Mutating a minibinder against a STAS-like domain

A loop phenylalanine is the most distinctive residue of this site on a STAS-like domain-containing protein from Roseobacteraceae. Serines, a lysine and arginines also line it.

Target: MTDNEKEGALFLNIAEEYSAFPAGRYDEDGPNNGTKFRKELLLPRLLEAIDSGRKLVVSLDGLKSCGSSFLSSAFAGLITDEKISKSKVSRNLEIRNTQPQHERYKIAIIRHISAAGQ

Starting 64-residue binder: SLNLSEEEYEAIFDDLPSRLFQIADARGLSDIKKKLEIAQERVKNFTEESILELVRIMEKIKRR

Modelled complex:
């Protein structure tokens, strides 16, 4: 019943592990874009969480800015491009912020996932 | 306050500042990156003053 909590969550901090100001969707938009983040960091770690019955906690702390195009390509792309079901994303992904200035990014991520076409 | 659609808000206050950060970083403009950080911390409302501050930063990048 608590096996996932006993094993603990996986963590990913965007600002620390990728960029404090990520923007754009694709490599043609710039170096720290959402597709690159999804393929290099988010997807592998989410798949590990899914495979082990754990949560992946993505922290927004430390972001100086964050493009909505980045969030869309990173998170909605889990469903549209990587074909992960919304229910698996919902059960295995948690978005976390400790500061109120980052709350709108969490809301946007939830909106992008909800609006994704599957 | 401004009467912005969600799309206009995201374009002005999320996508634009993030792109300006990337440009300033690529050009090594650490003073401009600090100005963007301060501007982002002070933006509590979607005001004309917030937009003008971003435009001023953009003009500084253009001259560098």
């Amino acid at each position: 019943m608590t096996d996932n909590e006993k094993e603990g969550a996986l963590f990913l901090n965007i600002a620390e592990e990728y960029s404090a100001f990520p923007a754009g969707r694709y490599d043609e938009d710039g170096p720290n874009n959402g597709t690159k983040f999804r393929k290099e960091l988010l997807l592998p770690r989410l798949l590990e969480a899914i495979d082990s019955g754990r949560k992946l906690v993505v922290s927004l702390d430390g972001l100086k800015s964050c493009g909505s195009s980045f969030l869309s390509s990173a998170f909605a792309g889990l469903i549209t491009d990587e074909k992960i079901s919304k229910s698996k994303v919902s059960r295995n992904l948690e978005i976390r912020n400790t500061q109120p200035q980052h709350e709108r990014y969490k809301i946007a991520i939830i909106r992008h996932i909800s609006a994704a076409g599957q | 306050s401004l009467n912005l659609s969600e799309e206009e808000y995201e374009a002005i206050f999320d996508d634009l500042p993030s792109r300006l950060f990337q440009i300033a970083d690529a050009r090594g403009l650490s003073d401009i990156k600090k100005k963007l950080e301060i501007a982002q911390e002070r933006v509590k409302n979607f005001t004309e003053e917030s937009i003008l501050e971003l435009v001023r930063i953009m003009e500084k990048i253009k001259r560098r």

All structures and binding effects here are computed, and none has been checked by experiment. Each variant is compared with the parent sequence, meaning the best design so far. Mutations are always in the binder, and target residues are labelled as such.

1. Q: In the binder's first helix, E6 pairs with target R111, D14 pairs with target R104, and F21 rests against target F21, K64 and S65. What does E6R/D14E/F21R do? A: The variant comes out behind in the prediction, with no reliable pose. New arginines near basic target residues may be repelled, but no mutation is isolated.

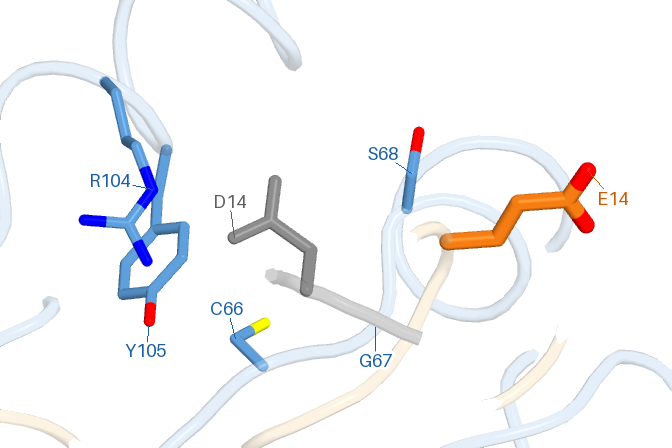
D14E overlaid on the parent's pose near target R104 and Y105, with the old side chain gray, the new one orange and the target's residues blue. Here and below, any dashes link polar atoms that lie close in one sampled model; the description keeps to bonds found in a majority of the models.

2. Q: Binder D15 touches target G67 and S68 and hydrogen-bonds to the backbone of S68 and S69. How does D15H fare? A: Predicted binding is weaker, and the binder's placement is uncertain. A small carboxylate probably suits these backbone groups better than a bulkier, mostly neutral ring.

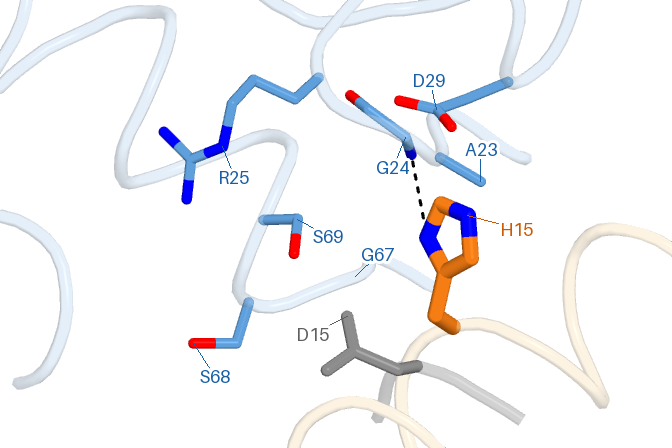
D15H near target G67, S68 and S69.

3. Q: What if E6A/D14S/F21D replaces the partners of target R111, R104 and the F21 patch? A: The modelled interface deteriorates, and no dependable pose emerges. Salt bridges and aromatic packing are removed together, so the cause could be any of them.

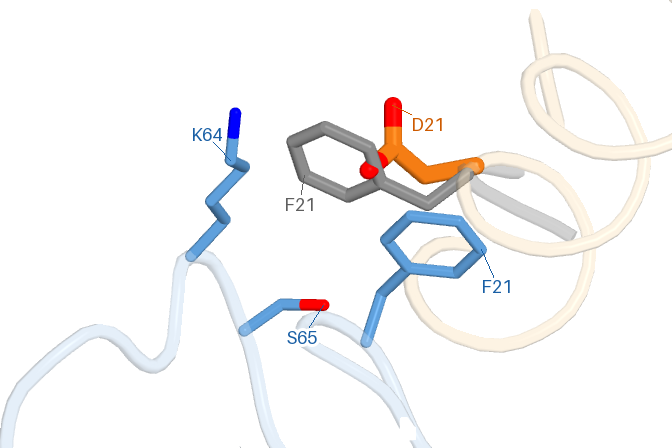
F21D overlaid on the parent's pose near target F21, K64 and S65.

4. Q: E37, in the binder's second helix, forms a salt bridge with target K64. What follows from E37Q? A: The predicted effect is negative, leaving the docking in doubt. Glutamine has a similar shape, which suggests that the charge matters in this parent.

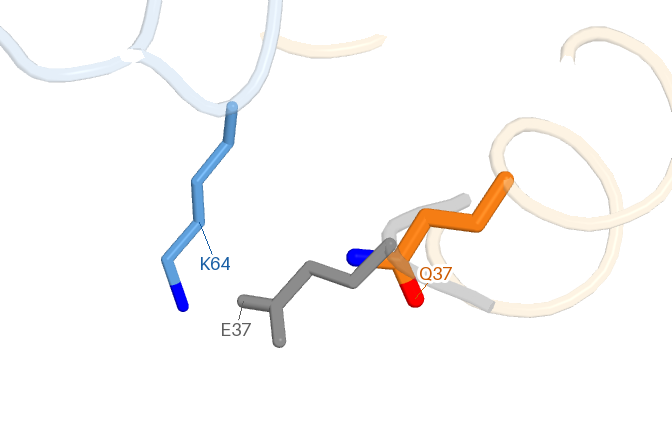
E37Q beside target K64.

5. Q: Binder R19 hydrogen-bonds to the backbone of target D29, Q22 touches target F21 and A23, and D25 touches target F21. How does R19L/Q22Y/D25H compare? A: It is predicted to be harmful and cannot be placed with confidence. Leucine cannot keep the hydrogen bond and the new rings might crowd the loop, but these effects cannot be separated.

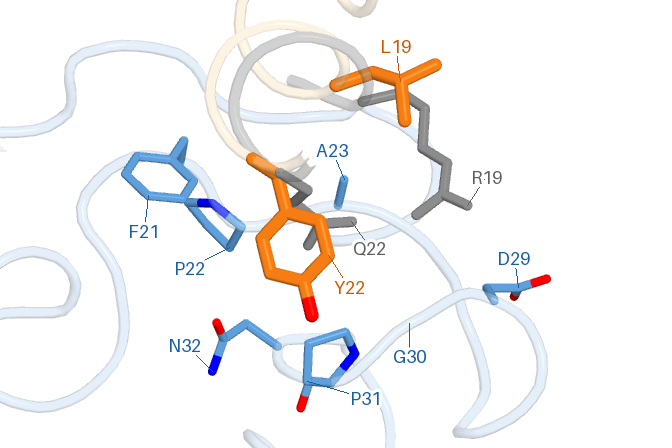
Q22Y and R19L overlaid on the parent's pose near target F21, A23 and D29.

6. Q: Binder F21 lies against target F21, K64 and S65. What happens with F21E alone? A: Predicted binding weakens, with no trustworthy pose. A possible charge pair with target K64 apparently cannot replace the ring's packing.

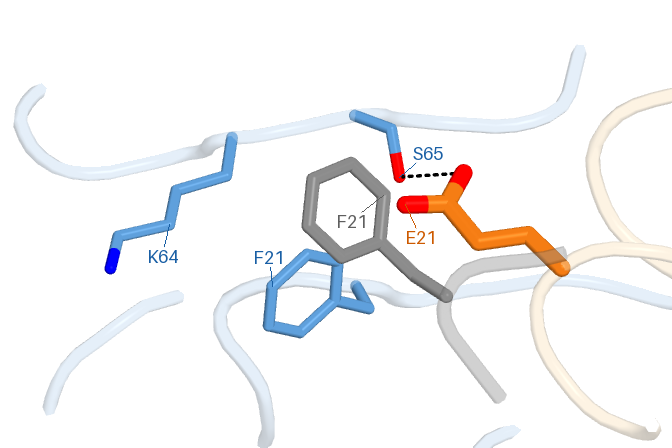
F21E near target F21, K64 and S65.

7. Q: Binder S18 touches target A23 and hydrogen-bonds to target S65 and the backbone of C66 and G67. What does S18A do? A: The modelled interface improves, and this becomes the parent sequence. A18 nestles against target A23 and C66. The spot may suit a methyl group better than a hydroxyl, and alanine also favors a helix.

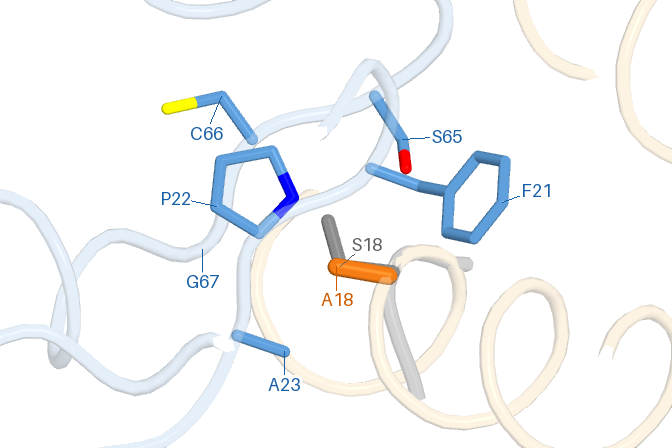
S18A among target A23, S65, C66 and G67.

8. Q: A11, in the binder's first helix, has no lasting target contact. What is the effect of A11D? A: It comes out behind in the prediction, without a convincing pose. No lost contact explains this, though aspartate's low helix preference may contribute.

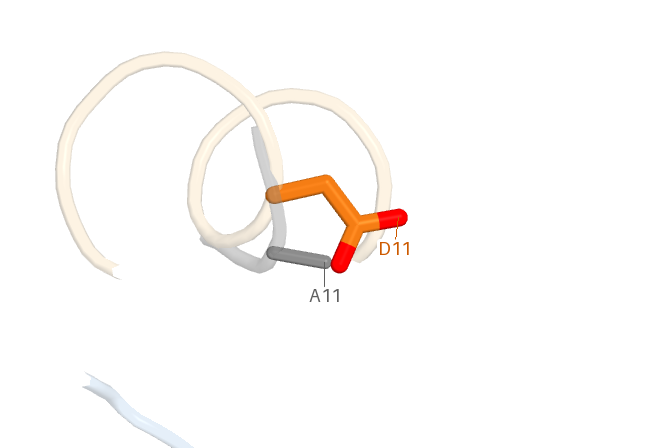
A11D, with no target residue close enough to be drawn.

9. Q: How does F21L change the binder's fit against target F21, K64 and S65? A: The predicted effect is negative, and the pose is unresolved. Since leucine and glutamate both fall short, the patch seems to want a broad aromatic face rather than just any hydrophobic group.

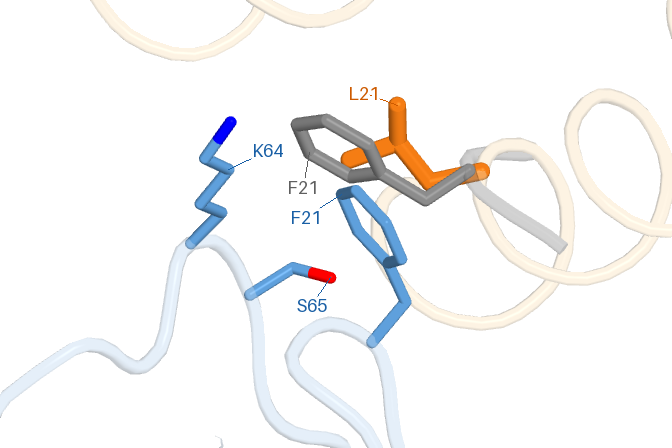
F21L near target F21, K64 and S65.

10. Q: Binder A11 and E41 make no steady target contact, and P17 only grazes target S65. What does A11D/P17A/E41D do? A: Predicted binding is much stronger, and all three mutations enter the parent sequence. D11 hydrogen-bonds to target S68 and pairs with target R111, while binder E10 gives up those roles and pairs with target R104. Binder E7 now leans on target R111, and the A18 backbone bonds to target S65. A17 still only grazes the target, and D41 stays clear. Because A11D alone is unfavorable, at least one companion mutation matters. Removing proline may regularize the helix, but no variant isolates that.

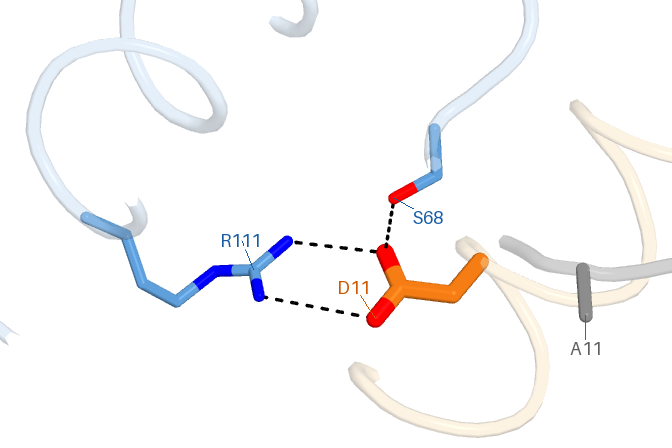
A11D beside target S68 and R111.

11. Q: Binder Q22 now touches target F21 and hydrogen-bonds to its backbone. How does Q22F fare? A: It is predicted to be harmless but no better, so the parent stays. F22 contacts target F21 and P31, while binder A18 and Q40 lose hydrogen bonds to target S65. Added packing may offset the lost polar contacts.

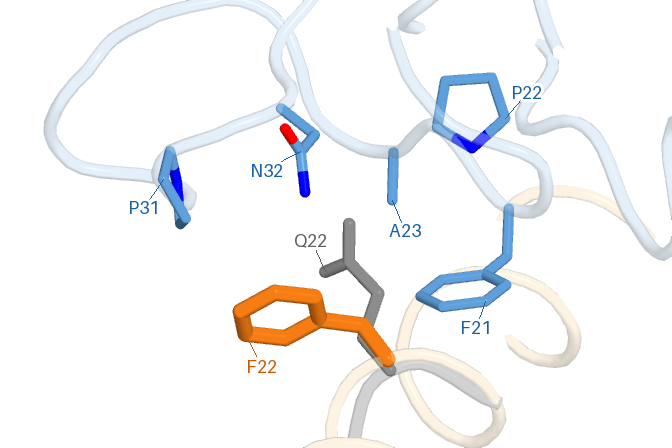
Q22F near target F21 and P31.

12. Q: Binder D11 engages target S68 and R111, R19 now only brushes target A23 and D29, and Q22 holds target F21. What about D11S/R19L/Q22L? A: Predicted binding is about the same, and the parent is kept. S11 retains a hydrogen bond to target S68, L19 skims target A23, and L22 touches target F21. The D11 salt bridge disappears, as do the A18 and Q40 bonds to target S65 and A18's contact with target C66. These seem dispensable in this combination.

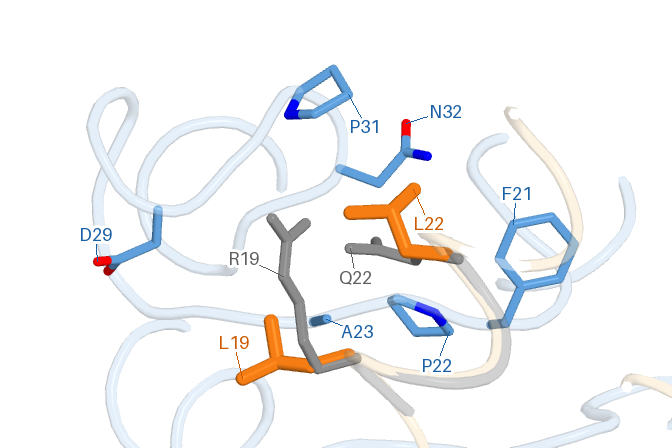
Q22L and R19L near target F21, A23 and D29.

13. Q: F46, in a binder loop, lies against target R104. What does F46L do? A: The modelled interface deteriorates. L46 hardly reaches the arginine, and binder E10 loses its salt bridge there, although D14 moves against it. Binder D15 shifts its packing from target S69 to G67, and A18 loses its bond to target S65. The ring may steady the arginine through a cation–π interaction.

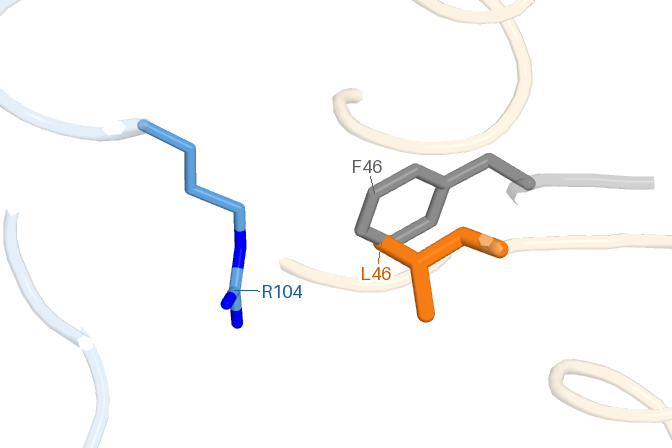
F46L beside target R104.

14. Q: Binder E7 forms a salt bridge with target R111. What follows from E7Q? A: The predicted effect is neutral, and the mutation is not carried forward. Q7 still touches and hydrogen-bonds to target R111, and binder E37 regains its salt bridge with target K64. A neutral polar partner seems enough here, perhaps because D11 still supplies charge.

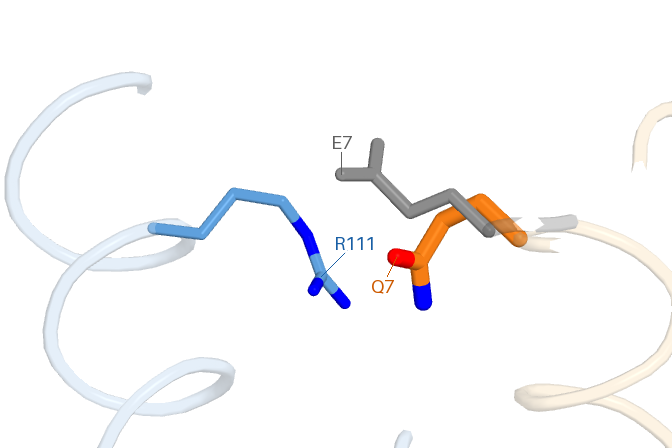
E7Q beside target R111.

15. Q: Binder A18 sits against target A23 and C66, with its backbone bonded to target S65. How does A18W compare? A: It comes out far behind in the prediction, with no credible pose. There is probably no room for an indole where the helix approaches the target so closely.

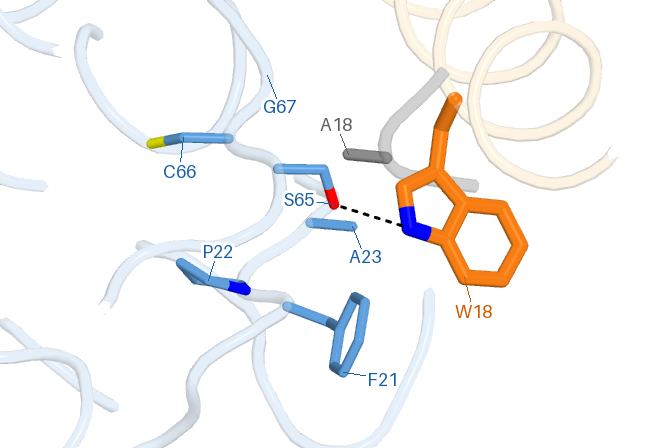
A18W among target A23, S65, C66 and G67.

16. Q: Binder A17 grazes target S65, Q22 holds target F21, and F46 covers target R104. What does A17Y/Q22M/F46V do? A: Predicted binding is much weaker. Y17 rests on target S65, but M22 and V46 make no steady contact. Binder E10 loses its salt bridge with target R104, and A18 lets go of target A23 and S65. The result fits the cost of removing the ring in variant 13, though the other mutations may contribute.

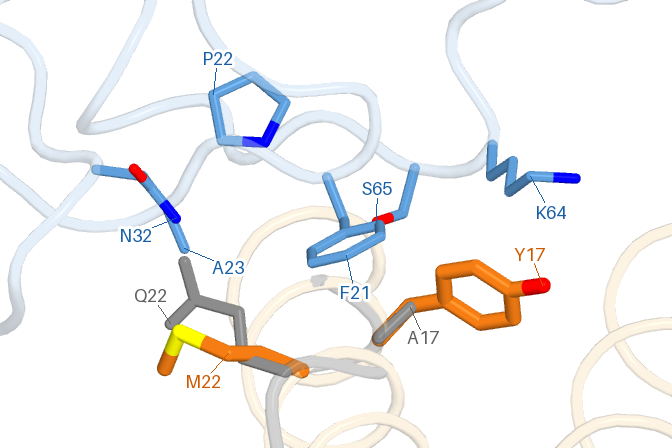
Q22M and A17Y near target F21, A23 and S65.

17. Q: Binder E7 pairs with target R111, D15 hydrogen-bonds to target S68 and S69, and D25 touches target F21. What is the effect of E7R/D15A/D25N? A: It is predicted to be very harmful, and no pose is reliable. Alanine cannot make D15's side-chain hydrogen bonds, and R7 may repel target R111, but their shares are unknown.

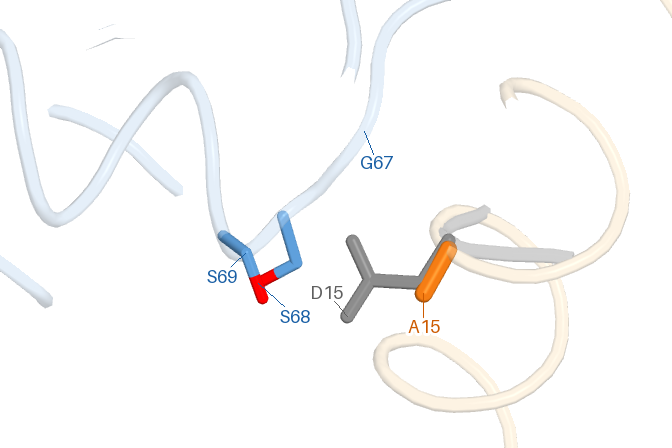
D15A overlaid on the parent's pose near target G67, S68 and S69.

The best design overall is variant 10, carrying A11D/P17A/S18A/E41D. Its modelled interface is confident, and it comes out far ahead of the start in the prediction.

Final binder: SLNLSEEEYEDIFDDLAARLFQIADARGLSDIKKKLEIAQDRVKNFTEESILELVRIMEKIKRR

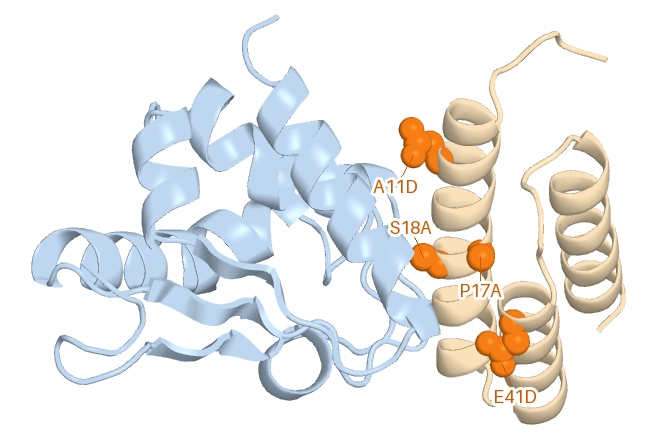
The final complex, with the target pale blue, the binder pale orange and the side chains that differ from the start as orange spheres.

For this target, the predictions favor a binder helix with aspartate at 15 for target S68 and S69, alanine at 18 against target A23 and C66, and phenylalanine at 21 against target F21, K64 and S65. Target R104 is served by binder F46 and the acids at 10 and 14. Binder Q40 adds hydrogen bonds to target K64 and S65.

Near target R111, binder positions 7 and 11 accept acidic or neutral polar side chains, though their charges are never removed together. Position 22 tolerates glutamine, phenylalanine or leucine. Alanine at 17 and aspartate at 41 are favored only as part of a set with D11.

The predictions argue against bulk at 18, replacing D15, losing the ring at 21 or 46, and neutralizing E37 in the starting design. Less certainly, they also disfavor positive charge facing the target's arginines.